User: The target is a bacterial HMA domain-containing protein.

Target sequence: MFKSITFEVIGDQRLNCEKCEQRVTRLLTPLGGVRQVHAQAHDQRINVLFDTTAVEPAALAACLGEAGYETRVVG

Starting antibody Fv: VH: QVQLVQSGAEVKKPGASVKVSCKAFGYTPGLPFDHWVRQAPGQGLEWVGWILINYGPKRYAQKFQGRVTMTRDTSISTAYMELSRLRSDDTAVYYCARVDYYNGRYRGEYWGQGTMVTVSS VL: DIQMTQSPSSVSASVGDRVTIACQASQSVQYNLNWYQQRPGKAPQLLIYKASRLESGVPSRFSGSGSGTDFTLTINSLQPEDFATYYCQQKLDLPSTFGGGTKLEIK

Backbone model:
């Protein structure tokens, strides 16, 4: 089953440009179960469409944390 | 309280393979990343690659692409790095390092004691 | 690849001295910079993460500063156990490259 989740970037490291958005996409897309990633610098949001049986939201958040982005779930 | 214990020293001939293990003790739940770093005698640190446990994505430094494989056996909390087609300039201490997260939040970084791999004729 | 340049490559100092070590990235790594200490014959130990955050259990005489391309590790009031080699590492992009190291020796 596919669901959508939205993370807000809340730490010191922000999505500052198109390169940051592309980096987040390259980071998350190879995870099994991730279908679509949209990172938007203007509102500091990262939207992920994922298979709930293949990957957990906590894994998505951990990958973002490893890349330096502190996040919270907002939808 | 997390401890990483690596397998013992290995002596190999050129062309052989080596598989180094790294077992975690005292580990609590989280989505650990395993990083592998090596250090040739008298030299600095060199990043080899990483793996995200349970989800399969792996990234290796370009110079190791095609020769290194990183794997996990989560049932025994053990990570592995296998390096093939060994040559003398692969002689180094190989370290595992694990970054621990809980609910996506950083909790610490832990290093194994290192495994000496010697490649000689 | 992002190249990390450390300076100086070595420094001699006395117990009680203040020492600064510099690390420069070839392009911005934002705050994604770690500092490690490696004592002879031992594994590296993380001191500072995210440029300025002190890892649990690390003495407060260690501090880090900087962002972007220029970073500094400062050790206030050197202790005998601080004579080691220090490495920076960028964590922004893969491969997660290290600086060449700075050997801190007792004078």
């Amino acid at each position: 089953m596919f669901k959508s989740i939205t993370f807000e970037v809340i730490g010191d490291q922000r999505l500052n440009c198109e390169k940051c958005e592309q980096r987040v996409t390259r980071l998350l897309t190879p995870l099994g179960g991730v279908r679509q990633v949209h990172a938007q610098a203007h509102d500091q949001r990262i939207n992920v469409l994922f298979d709930t049986t293949a990957v957990e939201p906590a894994a998505l958040a951990a990958c973002l944390g490893e890349a330096g982005y502190e996040t919270r779930v907002v939808g | 309280q997390v401890q990483l214990v690596q397998s013992g020293a290995e002596v190999k001939k050129p062309g052989a393979s080596v598989k180094v293990s790294c077992k975690a003790f005292g580990y609590t739940p989280g989505l650990p990343f395993d990083h592998w770093v090596r250090q040739a005698p008298g030299q600095g640190l060199e990043w080899v690659g990483w793996i995200l446990i349970n989800y399969g994505p792996k990234r290796y430094a370009q110079k190791f692409q095609g020769r290194v494989t990183m794997t996990r056996d989560t049932s025994i909390s053990t990570a592995y790095m296998e390096l093939s087609r060994l040559r003398s300039d692969d002689t180094a201490v190989y370290y595992c390092a694990r970054v621990d997260y809980y609910n996506g939040r950083y909790r610490g970084e832990y290093w194994g004691q290192g495994t000496m791999v010697t490649v000689s004729s | 690849d992002i190249q990390m340049t450390q300076s100086p490559s070595s420094v001699s100092a006395s117990v009680g001295d203040r020492v600064t070590i510099a690390c420069q990235a070839s392009q911005s790594v934002q705050y994604n910079l770690n500092w490690y200490q490696q004592r002879p014959g031992k594994a590296p130990q993380l001191l500072i993460y995210k440029a300025s955050r002190l890892e649990s259990g690390v003495p407060s005489r260690f501090s880090g500063s900087g962002s972007g391309t220029d970073f500094t590790l400062t050790i206030n009031s050197l202790q005998p156990e601080d004579f080691a080699t220090y490495y920076c590492q960028q964590k922004l992009d893969l491969p997660s490259t290290f600086g060449g190291g700075t050997k801190l020796e007792i004078k």

Model: All structures and outcomes here are computed predictions, and none has been confirmed by experiment.

User: Numbering each chain sequentially, what does heavy-chain Phe33→Ser do?

Model: Phe33, in CDR-H1, rests against target Ala62, Cys63 and Glu66. The substitution is predicted to diminish binding. Serine hydrogen-bonds to Glu66 and heavy-chain Trp50 now meets the patch, but these apparently cannot replace the ring's nonpolar surface.

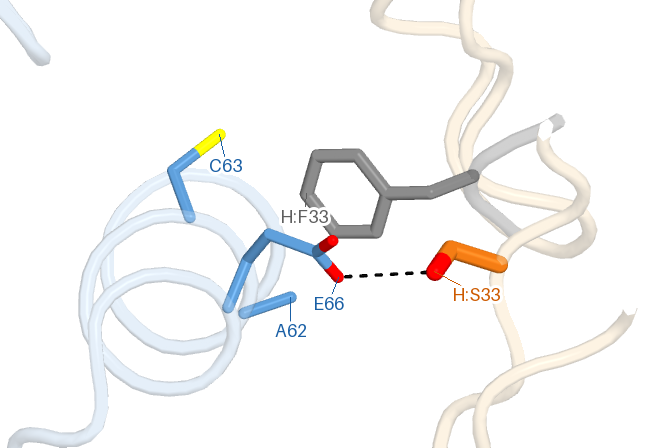
Heavy-chain Phe33→Ser, with the old side chain gray, the new one orange, and target Ala62, Cys63 and Glu66 blue. Dashes in these pictures mark polar contacts in a single prediction; some don't hold up in repeat predictions, and the text doesn't count them.

User: And heavy-chain Pro32→Lys?

Model: This CDR-H1 proline has no persistent target contact. The mutant ranks far better and becomes the current lead. Lysine makes no lasting contact either, though light-chain hydrogen bonds rearrange around target Gln13 and Arg14. Removing proline may relax the loop, but local contacts do not explain the gain.

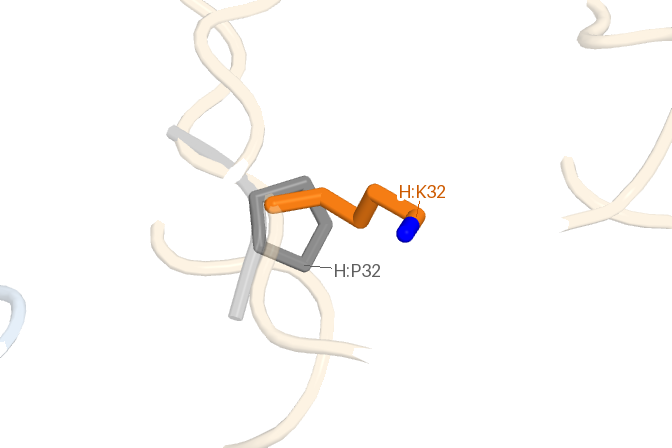
Heavy-chain Pro32→Lys, with no target residue close enough to draw.

User: What about heavy-chain Tyr55→Leu?

Model: Tyr55, in CDR-H2, touches target Glu56 and Ala59, hydrogen-bonding to the former. Predicted binding is essentially unchanged, so tyrosine stays. Leucine only grazes target Leu31 and Ala59, suggesting that the hydrogen bond is dispensable.

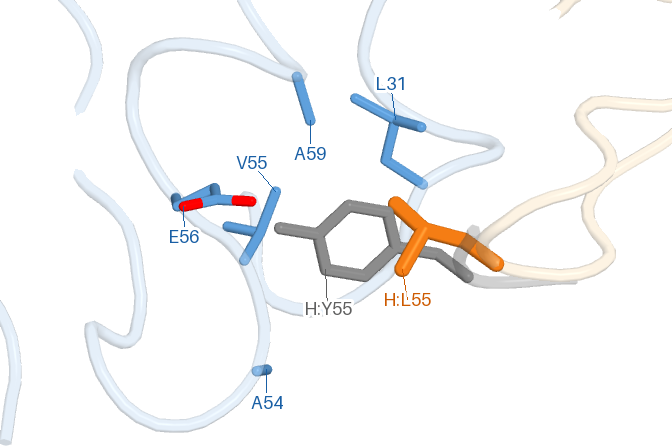
Heavy-chain Tyr55→Leu beside target Leu31, Glu56 and Ala59.

User: How does light-chain Tyr31→His fare?

Model: This CDR-L1 tyrosine lies against target Asp12, and its backbone hydrogen-bonds to Gln13. The mutant ranks about level with the current lead and is set aside. Histidine preserves both interactions, so a smaller ring seems sufficient.

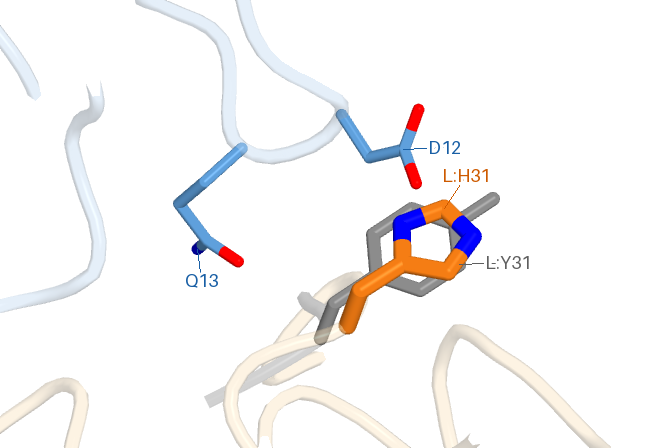
Light-chain Tyr31→His with target Asp12 and Gln13.

User: And heavy-chain Tyr101→Arg?

Model: Tyr101, in CDR-H3, covers target Ala62, Gly65 and Glu66, hydrogen-bonding to Gly65 and Glu66. Predicted binding hardly moves, and tyrosine stays. Arginine holds only Gly65, but heavy-chain Trp50 and Leu52 now reach target Cys63 and Ala59, which may compensate.

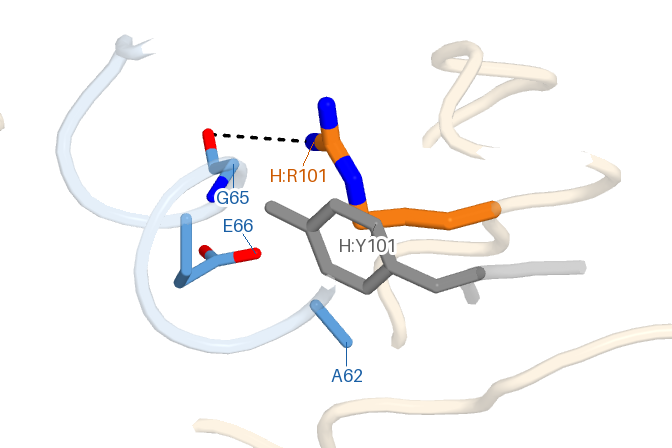
Heavy-chain Tyr101→Arg beside target Ala62, Gly65 and Glu66.

User: What happens with heavy-chain Leu52→Gln?

Model: Leu52, in CDR-H2, just brushes target Leu31. This mutant is inferior by the score. Glutamine finds no stable contact, and light-chain Tyr31 loses its bond to target Gln13. Leucine may support the antibody's own loops in a way a polar residue cannot.

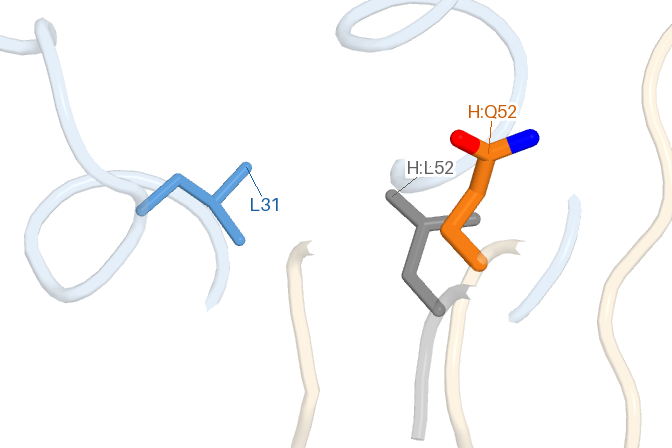
Heavy-chain Leu52→Gln near target Leu31.

User: And light-chain Asn32→Ser?

Model: Asn32, in CDR-L1, hydrogen-bonds to the backbone of target Glu66 and Ala67, and through its own backbone to Gln13. The substitution is predicted to boost binding and joins the current lead. Serine keeps the Gln13 and Ala67 bonds, while light-chain Gln30 and Leu92 gain contact with target Tyr69. A smaller polar group probably lets the light chain settle more closely.

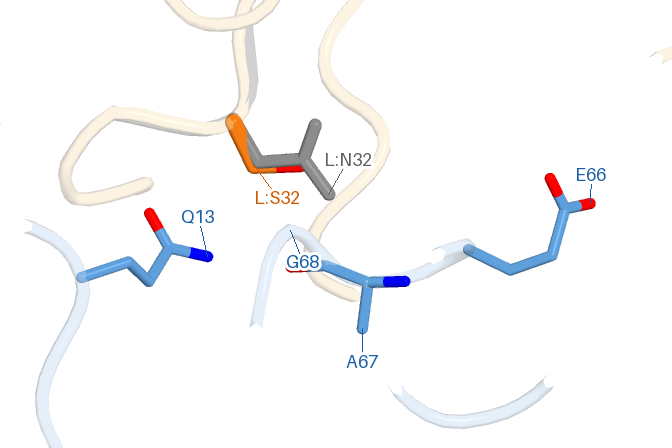
Light-chain Asn32→Ser among target Gln13, Glu66, Ala67 and Gly68.

User: What does heavy-chain Asp34→Met do?

Model: Asp34, in CDR-H1, does not consistently touch the target. The ranking is about the same, so aspartate remains. Methionine is equally uninvolved, which may be why losing the charge matters little.

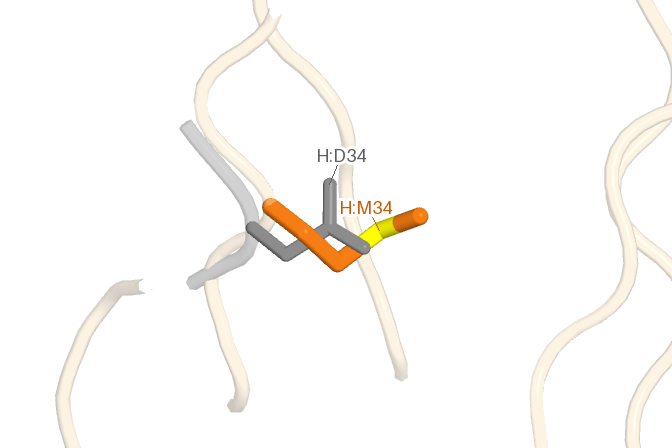
Heavy-chain Asp34→Met, with no target residue within drawing range.

User: And heavy-chain Asn103→Thr?

Model: Asn103, in CDR-H3, skims target Ala58. Predicted binding is effectively unchanged, and the current lead stands. Threonine loses that faint contact, which presumably contributes little.

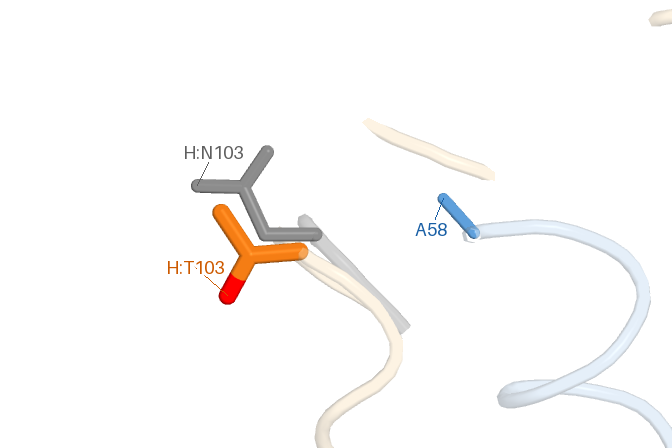
Heavy-chain Asn103→Thr near target Ala58.

User: How about heavy-chain Pro57→Asp?

Model: Pro57, in CDR-H2, sits against target Leu31. Predicted binding is improved, making this mutant the current lead. Aspartate retains that contact and hydrogen-bonds to the backbone of target Gly32, while heavy-chain Arg59 shifts its bond from the backbone of target Arg26 to that of Leu27. Either polarity or freedom from proline's constraint could be responsible.

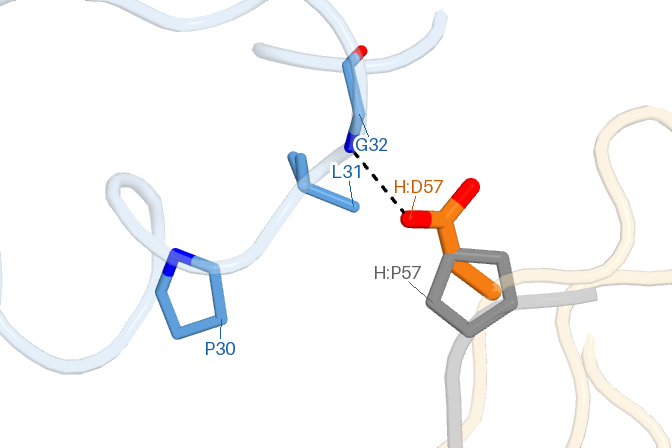
Heavy-chain Pro57→Asp beside target Pro30, Leu31 and Gly32.

User: And heavy-chain Asp57→Thr?

Model: Aspartate touches target Leu31 and bonds to Gly32. The two designs rank about equally, so aspartate is kept. Threonine leans on target Pro30 and Leu31 without the Gly32 bond, suggesting that neither that bond nor the negative charge is essential.

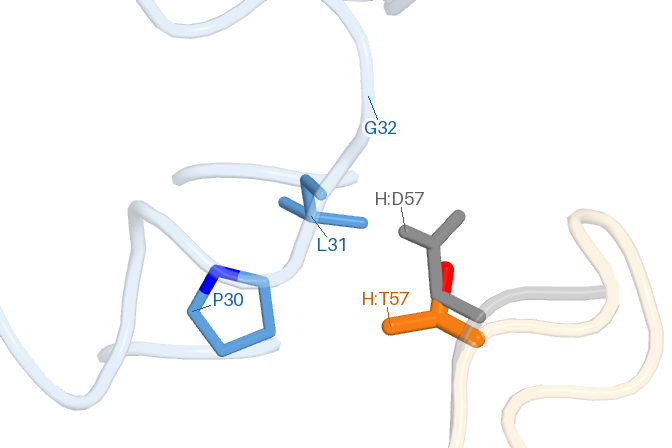
Heavy-chain Asp57→Thr with target Pro30, Leu31 and Gly32.

User: What about light-chain Ser32→Leu?

Model: Serine hydrogen-bonds to target Gln13 and the backbone of Ala67. The mutant ranks far worse. Leucine presses against target Gln13 and Gly68 without those bonds, and light-chain Gln30 loses its bonds to target Arg14 and Tyr69. A bulky nonpolar group probably disrupts this close polar fit.

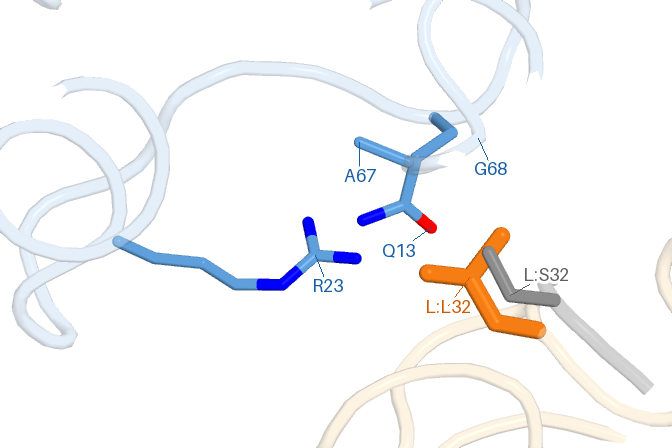
Light-chain Ser32→Leu among target Gln13, Arg23, Ala67 and Gly68.

User: And heavy-chain Arg105→Thr?

Model: In the current lead, this CDR-H3 arginine has only glancing contact with target Ile10 and Thr71. Predicted binding holds steady, and arginine stays. Threonine makes no lasting contact, consistent with a peripheral position.

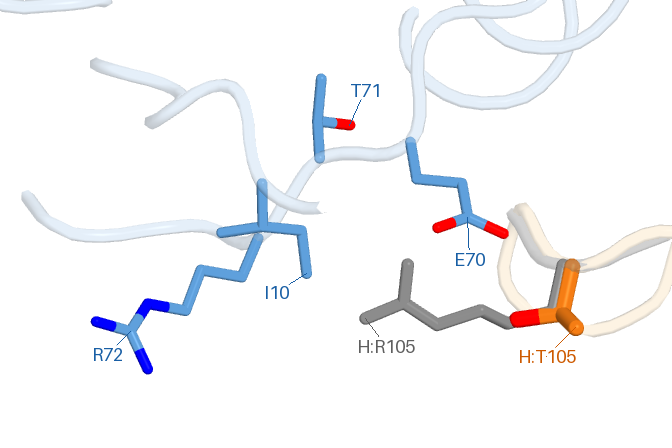
Heavy-chain Arg105→Thr near target Ile10, Glu70, Thr71 and Arg72.

User: How does heavy-chain Phe33→His fare?

Model: Phenylalanine still covers target Ala62, Cys63 and Glu66. Predicted binding is reduced. Histidine touches the same residues, but heavy-chain Leu31 loses target Ala62, and heavy-chain Tyr55 loses its bond to target Glu56. Together with the serine result, this suggests that the patch prefers a hydrophobic ring.

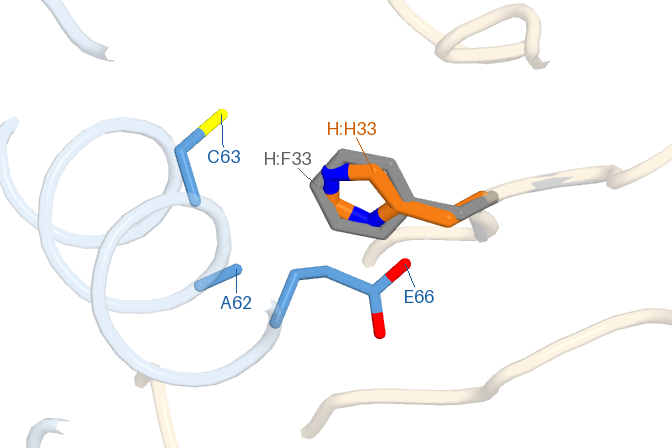
Heavy-chain Phe33→His beside target Ala62, Cys63 and Glu66.

User: And light-chain Ser32→Asp?

Model: Serine's partners are target Gln13 and Ala67. Aspartate is inferior by the score. Its backbone still bonds to Gln13, but its side chain turns to the backbone of target Gly68, and the salt bridge from light-chain Asp93 to target Arg26 disappears. Since asparagine and leucine also trail serine, small size probably matters.

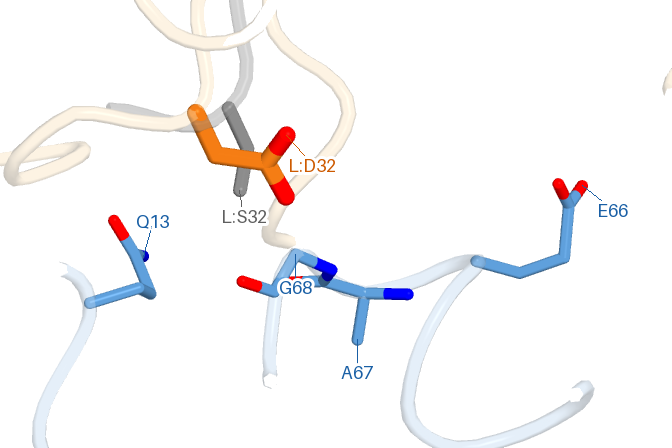
Light-chain Ser32→Asp among target Gln13, Glu66, Ala67 and Gly68.

User: What does heavy-chain Leu52→Ala do?

Model: Leucine has only its faint contact with target Leu31. The substitution is predicted to diminish binding. Alanine makes no stable contact, and neighboring interactions weaken, including the bond from heavy-chain Tyr55 to target Glu56. As with glutamine, the cost looks indirect, perhaps a loss of hydrophobic support within the antibody.

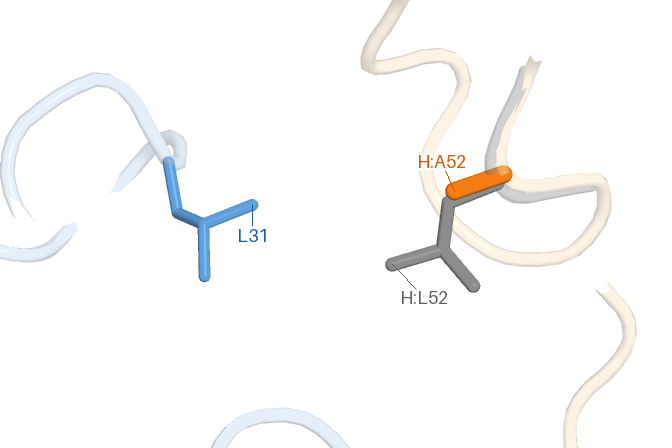
Heavy-chain Leu52→Ala near target Leu31.

User: And light-chain Tyr31→Pro?

Model: Tyrosine lies along target Asp12 and Gln13, with a backbone hydrogen bond to Gln13. The mutant ranks worse. Proline touches both residues but loses the bond, and light-chain Gln30 loses its bonds to target Arg14 and Tyr69. Since histidine is tolerated, proline's rigidity and missing backbone NH are the likely causes.

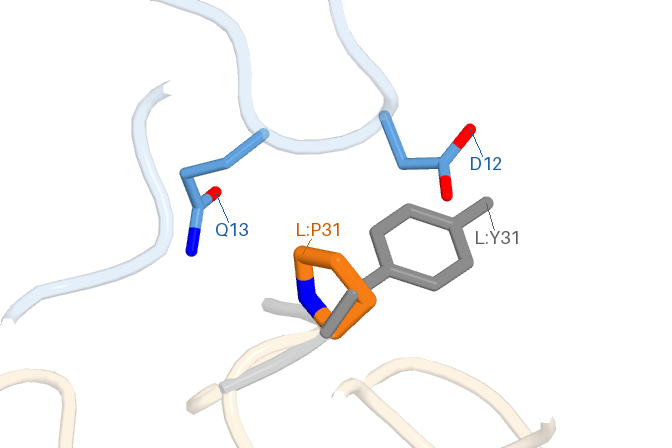
Light-chain Tyr31→Pro with target Asp12 and Gln13.

User: Which design ranks best overall?

Model: The one combining heavy-chain Pro32→Lys and Pro57→Asp with light-chain Asn32→Ser. It ranks far better than the start, and its interface is predicted with confidence.

Its sequence: VH: QVQLVQSGAEVKKPGASVKVSCKAFGYTPGLKFDHWVRQAPGQGLEWVGWILINYGDKRYAQKFQGRVTMTRDTSISTAYMELSRLRSDDTAVYYCARVDYYNGRYRGEYWGQGTMVTVSS VL: DIQMTQSPSSVSASVGDRVTIACQASQSVQYSLNWYQQRPGKAPQLLIYKASRLESGVPSRFSGSGSGTDFTLTINSLQPEDFATYYCQQKLDLPSTFGGGTKLEIK

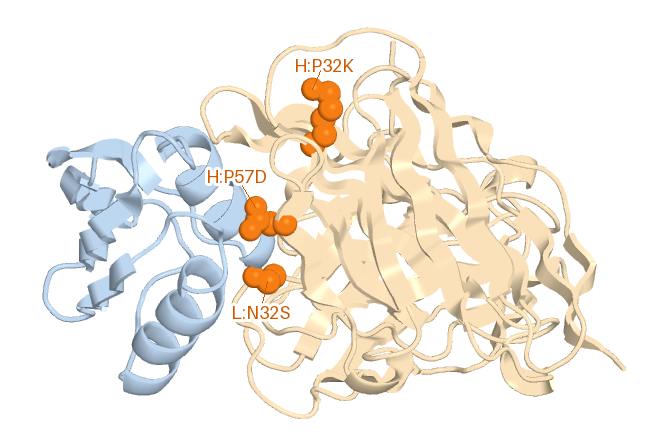
The final complex, with the target pale blue, the antibody pale orange, and side chains that differ from the start as orange spheres.

User: What does this target want from a binder?

Model: The predictions favor hydrophobic cover for the target helix around Ala59, Ala62 and Cys63, supplied by heavy-chain Leu31 and Phe33. Beside that patch, target Glu66 takes polar partners: heavy-chain His35 and Tyr101, and light-chain Lys91.

In the light chain, they favor a small hydrogen-bonding serine at 32 and an available backbone NH at 31, both facing target Gln13. Complementary charges complete the modelled interface, though no mutant tests them: light-chain Lys50 and Arg53 meet target Glu70, and light-chain Asp93 meets target Arg23 and Arg26.

In the heavy chain, they prefer lysine to proline at 32, aspartate or threonine to proline at 57, and leucine at 52 despite its slight contact. Heavy-chain positions 34, 55, 101, 103 and 105 each tolerate the one substitution tried. The choices to avoid are polar replacements for heavy-chain Phe33, small or polar ones for heavy-chain Leu52, larger side chains at light-chain 32, and proline at light-chain 31.